# Shaping a minibinder for a bacterial YCII-related domain-containing protein

Target sequence: MILYSAYFKTVNKALDEEIRQAHLDYIYKLMDDGVIVAKGPFTDHSGGLIIYKASDFEEASGYVMQDPVCLHGSRTVEIKEWKSSLEV

Starting binder, 93 residues: MKKVTLEMFGKLVDLEIPDDASDEETKKVFEEIVKDLAEEQGYDREKFTFVLTVNEHRGLTYYYLFANYKGEPVGVKVKSEGGSWPNFSFPKQ

Backbone model:
């Protein structure tokens, strides 16, 4: 199925830690809604990967950019439309 | 040249970005416009930080500019010609 990958890169560690709980609250809400289908930090602490279910790129980017880490500017993000082998 | 519209404080600013501009060059152009608009509203232009995220999808360029003033997000939106406004909202200002 078509999914959307968001590759986050932390650009302000102090700010990112300050808003971490707000970020987690947002992510868990989207997981509960079935929008986020997978998530996790990279083990080198450079950022993380989150996989979104959305009808198109603009809906996906809305979910991604509404994250506190984007709104506050603690991370940059690259979004890719991904033709996945997953069925979720 | 890419035509873009920046919206901040209910004002619209039309501008053009060279097709070969780097993300950092593009960010600097947006930063100066935001600082000018914010100074008119009484902000200290030296207290801003910015992050620019640029994504390309099916021939359209999407600019996401995130302005922070003294630790708080400040709403600014950018739309490329032929695109749509960002599908997200800033916290109350």
């Amino acid at each position: 199925m078509i999914l959307y990958s968001a590759y986050f890169k932390t650009v302000n560690k102090a700010l990112d830690e300050e808003i971490r709980q707000a970020h987690l609250d947002y992510i868990y809400k989207l997981m509960d809604d079935g929008v986020i289908v997978a998530k996790g930090p990279f083990t080198d602490h450079s950022g993380g990967l989150i996989i979104y279910k959305a009808s198109d790129f603009e809906e996906a980017s809305g979910y991604v950019m509404q994250d506190p880490v984007c709104l506050h500017g603690s991370r940059t993000v690259e979004i890719k439309e991904w033709k996945s082998s997953l069925e979720v | 040249m890419k035509k873009v519209t920046l919206e901040m404080f209910g004002k619209l600013v039309d501008l053009e970005i060279p097709d070969d501009a780097s993300d950092e060059e593009t960010k600097k152009v947006f930063e100066e416009i935001v600082k000018d608009l914010a100074e008119e509203q009484g902000y200290d232009r030296e207290k801003f930080t910015f992050v620019l995220t640029v994504n390309e999808h099916r021939g359209l360029t999407y600019y996401y500019l995130f302005a922070n003033y003294k630790g708080e997000p400040v709403g600014v939106k950018v739309k490329s010609e032929g695109g749509s406004w960002p599908n997200f909202s800033f916290p109350k200002q």

The target site combines a helical surface, including Phe57, Met65 and Leu71, with a strand that carries Val77, Ile79 and Glu81. The binder meets it with its own strands and loops. Every structure and binding effect described here is a computational prediction, not a measurement.

Each mutant is built on and compared with the working design, the best so far. Residues belong to the binder unless marked as the target's.

## The third and fourth strands

Problem: His57, on the third strand, rests against target Phe57 and Glu81. Does H57Y help or harm binding?

Solution: Neither, in the prediction, so His57 stays. Tyrosine keeps both partners and adds a hydrogen bond to target Glu81, which brings no evident benefit.

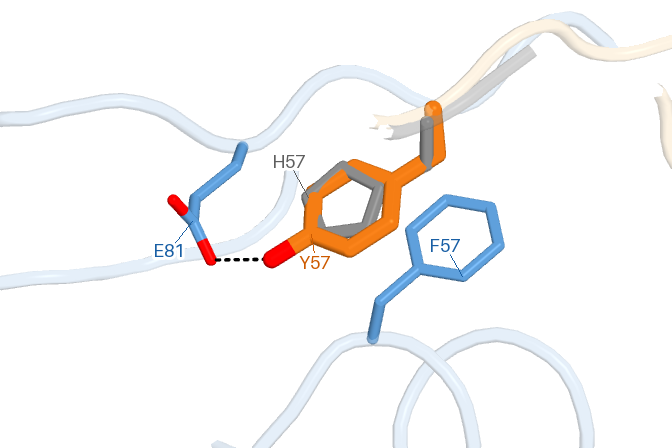
H57Y beside target Phe57 and Glu81, with the old side chain gray, the new one orange and target residues blue. Only one of the repeated predictions is pictured each time, with dashes for its possible hydrogen bonds; some don't hold up in repeat predictions, and the text doesn't count them.

Problem: Phe66, on the fourth strand, packs against target Met65, Cys70 and Leu71, while Gly71, on the fifth, grazes target His72. Where does F66Y/G71M stand against the working design?

Solution: Far behind in predicted binding, and it is dropped. Tyr66 keeps the packing and hydrogen-bonds to the target's Met65 backbone, while Met71 makes only glancing contact. Tyr62 loses its hydrogen bond to target Glu58, and Phe88 leaves target Met65 and Gln66. This mutant alone cannot apportion the blame.

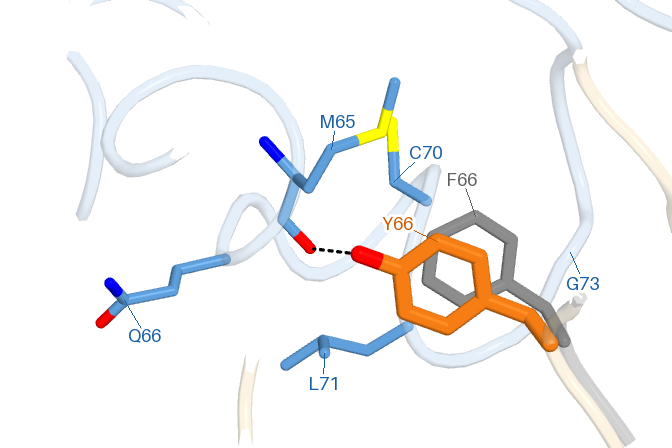
F66Y with target Met65, Cys70 and Leu71.

Problem: Asn55, on the third strand, touches target Phe57 and hydrogen-bonds to the target's Ile79 backbone. Does N55W affect binding at all?

Solution: Yes, predicted binding weakens sharply, so Asn55 stays. The mutant cannot be placed reliably on the target. Tryptophan is probably too bulky where a small amide reaches the backbone.

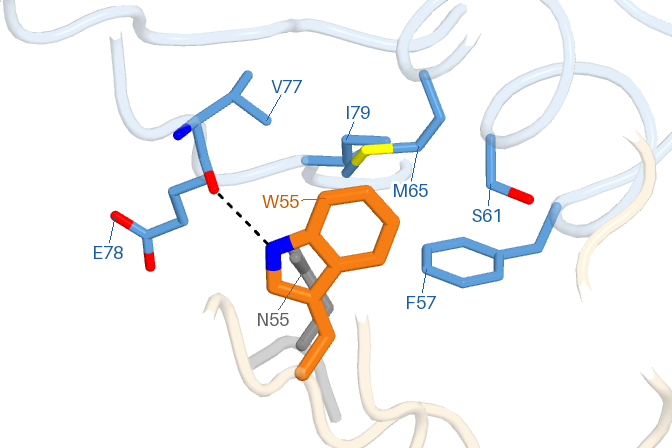
N55W among target Phe57, Val77 and Ile79.

Problem: Would you expect F66Y alone, at the ring facing target Met65, Cys70 and Leu71, to help engagement?

Solution: No, it is predicted to hinder it, and Phe66 stays. The hydrogen bond to the target's Met65 backbone appears again and Trp85 reaches that residue, but Pro73 loses target Leu71. Burying a hydroxyl may cost more than the bond repays. The larger loss with F66Y/G71M suggests that G71M adds harm there.

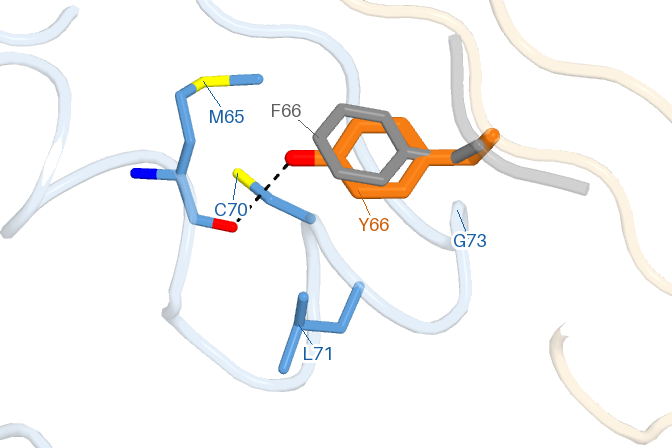
F66Y facing target Met65, Cys70, Leu71 and Gly73.

Problem: What happens if H57F replaces the histidine lying against target Phe57 and Glu81?

Solution: Computed binding is roughly unchanged, and the mutant is not adopted. Phenylalanine touches the same residues, so histidine's ring nitrogens seem dispensable.

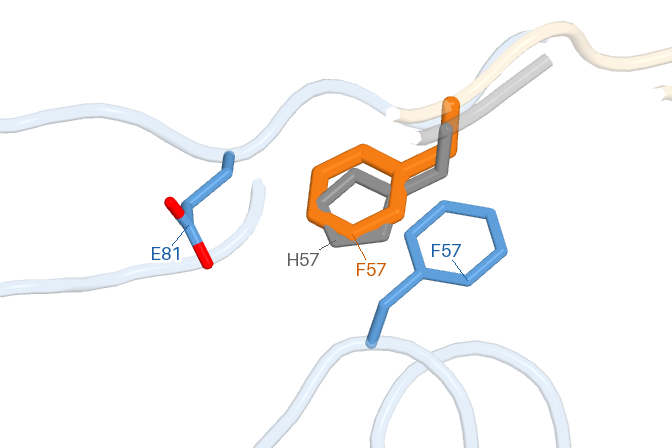
H57F beside target Phe57 and Glu81.

## Along the target's strand

Problem: Arg58, in a loop, forms a salt bridge with target Glu81. Does R58N help or harm?

Solution: Neither, as modelled, and Arg58 stays. Asparagine makes no lasting target contact. The bridge apparently contributes little, perhaps because water competes for both charges.

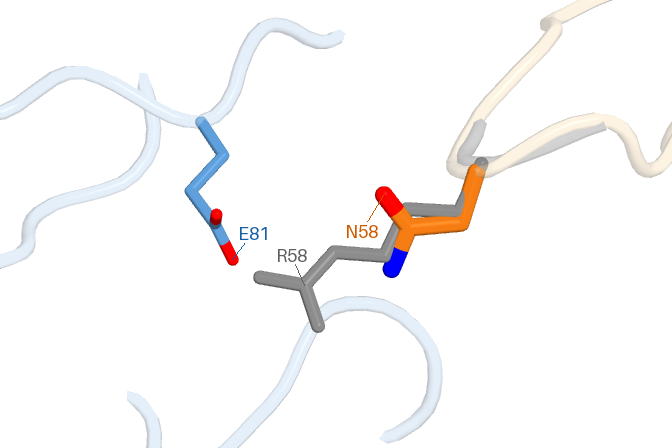
R58N near target Glu81.

Problem: Thr53, on the third strand, leans on target Val77. Where does T53N stand against the working design?

Solution: Far ahead in predicted binding, and it becomes the working design. Asn53 hydrogen-bonds to the target's Val77 backbone. Elsewhere, Asn68 gains hydrogen bonds to the backbone of target Leu71 and His72, and Tyr64 settles against target Ser61. The amide reaches farther than threonine's hydroxyl and may help seat the whole sheet.

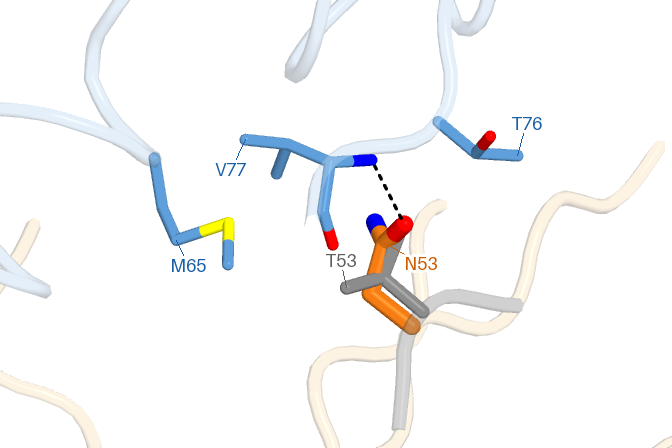
T53N with target Met65, Thr76 and Val77.

Problem: H57K puts a flexible, charged chain in place of the ring touching target Phe57 and Glu81. Does it do anything to binding?

Solution: Yes, it greatly weakens predicted binding and is discarded. No dependable bound arrangement emerges. Since histidine, tyrosine and phenylalanine all serve, a flat ring probably matters more than a charge complementary to target Glu81.

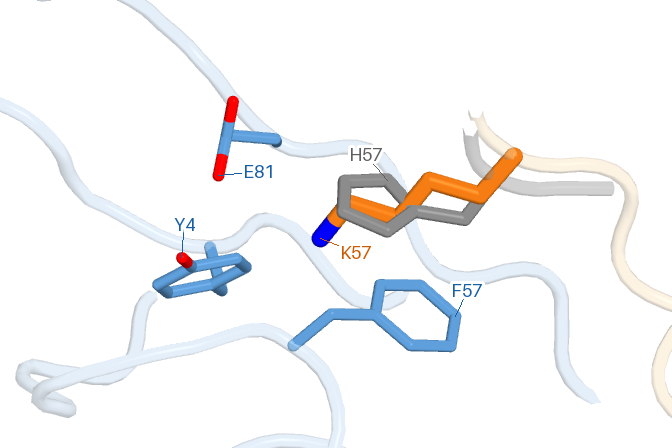
H57K overlaid on the working design's pose, with target Tyr4, Phe57 and Glu81.

## The helix-facing sheet and nearby loops

Problem: Tyr64, on the fourth strand, hydrogen-bonds to target Ser61 and packs against it and target Met65. The loop backbone at Ser89 hydrogen-bonds to target Gln66. Should Y64W/S89R help engagement?

Solution: No, it is predicted to hinder it severely and is dropped. Trp64 keeps the packing and reaches target Ile79 but lacks the hydrogen bond, and Arg89 finds no stable partner. Asn68 loses its hydrogen bonds, and Asn55 leaves target Phe57. The larger ring may displace the sheet, though neither substitution is tested alone.

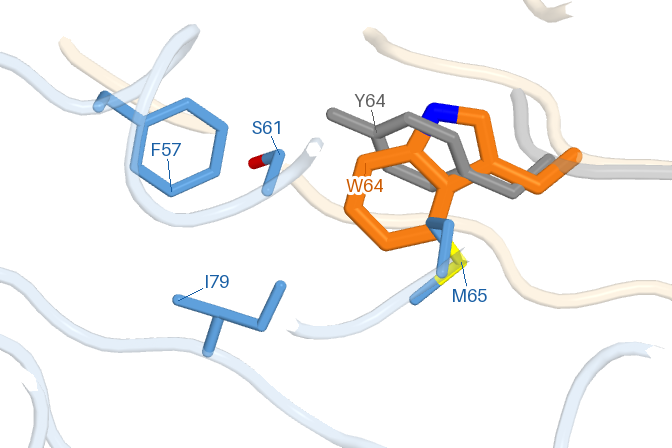
Y64W among target Phe57, Ser61, Met65 and Ile79.

Problem: Glu46 sits in a loop with no regular target contact. What happens with E46D?

Solution: Essentially nothing in the prediction, so Glu46 stays. Aspartate keeps the charge and is likewise clear of the target, which probably explains the indifference.

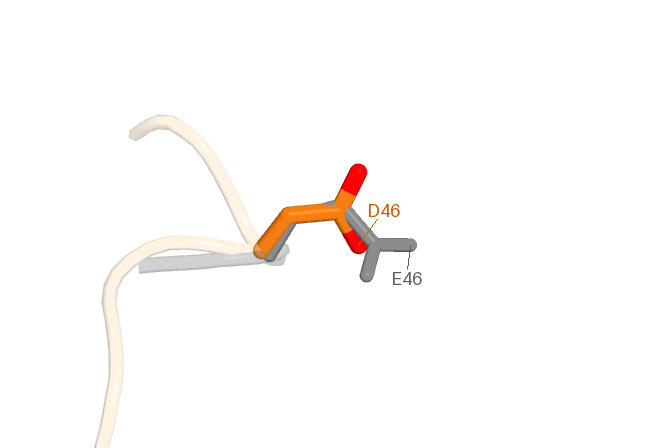
E46D, with no target residue near enough to draw.

Problem: Phe66 covers target Met65, Cys70 and Leu71, and loop residue Pro91 also touches that leucine. Where does F66L/P91E stand?

Solution: Far behind the working design in computed binding, and it is set aside. Leu66 reaches only target Cys70, and Glu91 holds no contact. Asn53 gains target Met65, but Asn55 loses target Phe57 and Ser89 its hydrogen bond. Uncovering the hydrophobic patch is a likely cause, and either substitution could contribute.

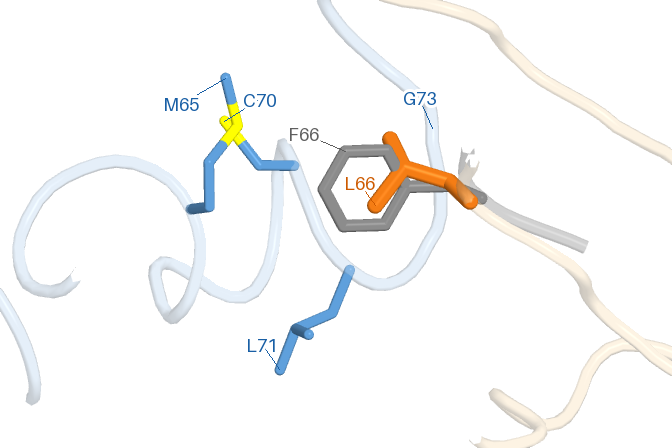
F66L with target Met65, Cys70 and Leu71.

Problem: Does F66P, replacing the same ring over target Met65, Cys70 and Leu71, help or harm?

Solution: It harms predicted binding greatly, so Phe66 stays. Proline touches only target Leu71, and the same Asn55 and Ser89 contacts disappear. Proline covers less surface and, lacking a backbone NH, may also distort the strand.

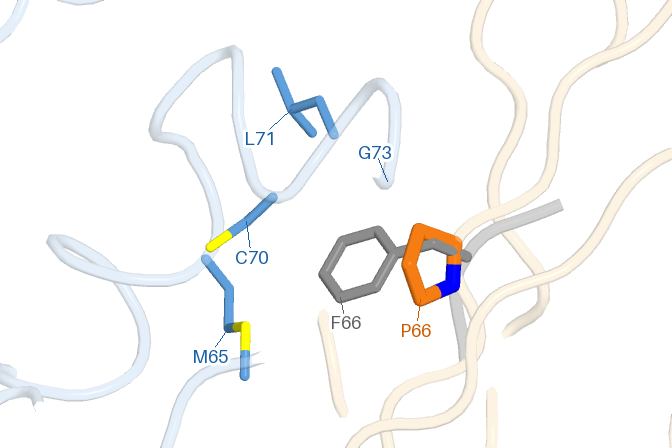
F66P facing target Met65, Cys70 and Leu71.

Problem: Arg58 pairs with target Glu81. Asn68, on the fourth strand, touches target His72 and hydrogen-bonds to the backbone of target Leu71 and His72. Does R58D/N68A change binding?

Solution: Yes, modelled binding is much weaker, and the pair is dropped. Neither new residue holds the target, and Asn55, Phe88 and Ser89 lose contacts. The neutral R58N argues against blaming the missing salt bridge. Loss of the Asn68 bonds, repulsion between Asp58 and target Glu81, or both may be responsible.

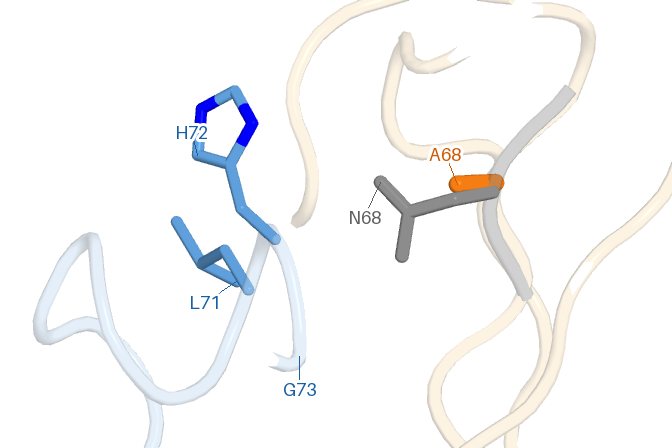
N68A beside target Leu71, His72 and Gly73.

## The C-terminal loop

Problem: In this loop, Asn87 skims target Glu58, Glu59 and Gly62, while Phe88 lies against target Gly62, Met65, Gln66 and Leu71. Would you expect N87K/F88Y to help?

Solution: Yes, it is predicted to help, and it becomes the working design. Lys87 packs against target Glu58, while Tyr88 retains target Met65 and Gln66. Ser84 gains a hydrogen bond to target Glu58, and Asn53 touches target Met65. Lysine plausibly suits this acidic spot, but neither substitution can be credited separately.

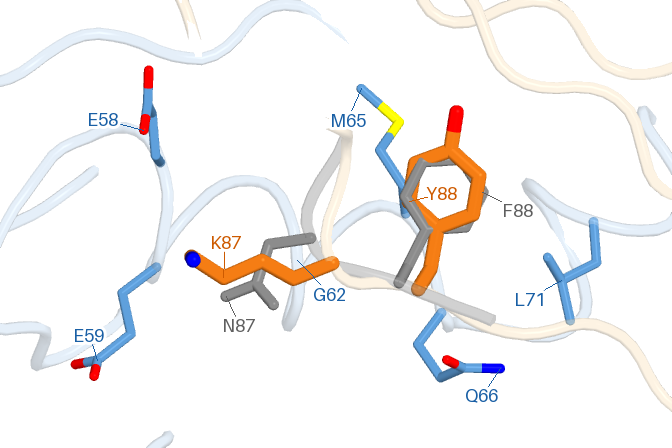
N87K/F88Y with target Glu58, Gly62, Met65 and Gln66.

Problem: Phe66 spans target Met65, Cys70 and Leu71, and Tyr88 meets target Met65 and Gln66. What happens with F66L/Y88N?

Solution: Predicted binding gets far weaker, so both rings stay. Leu66 again touches only target Cys70. Asn88 contacts target Gly62 and Gln66, with a backbone hydrogen bond to the latter, and Phe90 leaves target Leu71. Together, the substitutions probably remove too much hydrophobic cover.

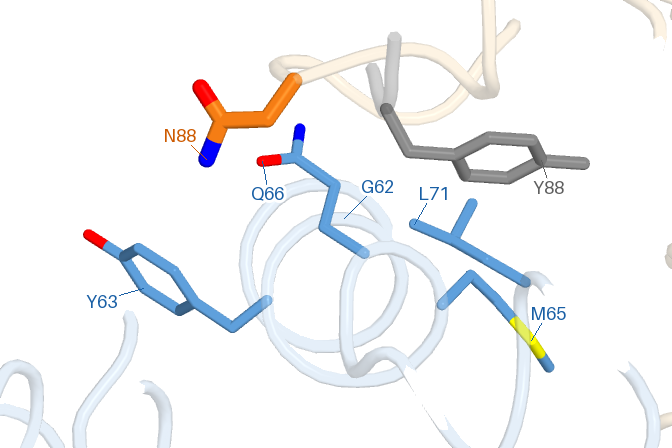
Y88N near target Gly62, Met65 and Gln66.

Problem: Phe90, in the same loop, rests on target Leu71. Does F90L help or harm?

Solution: It does great harm to predicted binding and is not kept. Leu90 has no persistent contact, Asn53 loses target Met65, and Tyr62 lets go of target Glu58. Leucine may lack the reach to anchor the loop.

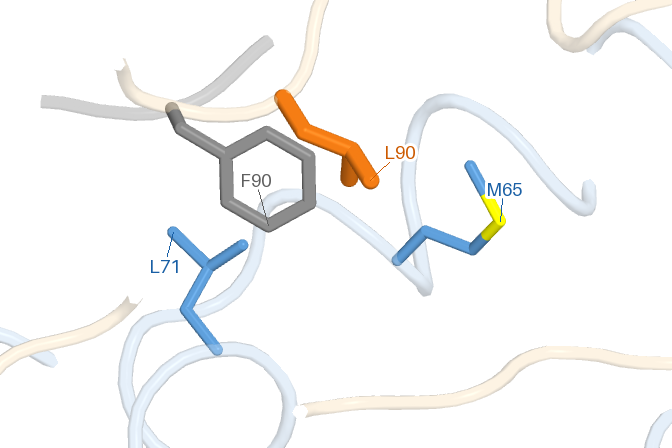
F90L with target Met65 and Leu71.

## The whole interface

The best design overall carries T53N/N87K/F88Y. It is predicted to bind far better than the start, with a confidently modelled interface.

Final sequence: MKKVTLEMFGKLVDLEIPDDASDEETKKVFEEIVKDLAEEQGYDREKFTFVLNVNEHRGLTYYYLFANYKGEPVGVKVKSEGGSWPKYSFPKQ

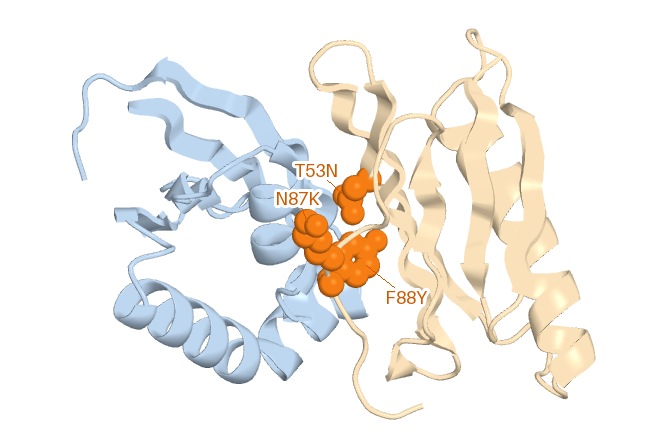
The final complex, with the target pale blue, the binder pale orange and side chains that differ from the start as orange spheres.

The predictions favor small amides facing the target's backbone: Asn53 at target Val77, Asn55 at target Ile79 and probably Asn68 at target Leu71 and His72. They favor phenylalanine at 66 and 90 over the hydrophobic patch around target Leu71, and an aromatic ring at 57 against target Phe57. Tyr64, Lys87 and Tyr88 appear to suit the helical surface, though that evidence comes from paired substitutions. The Arg58 salt bridge looks optional.

They disfavor tryptophan at 55, lysine at 57, a hydroxyl or proline at 66, and trading the rings over the hydrophobic patch for smaller side chains. An extra hydrogen bond alone does not ensure better predicted binding, as H57Y and F66Y show.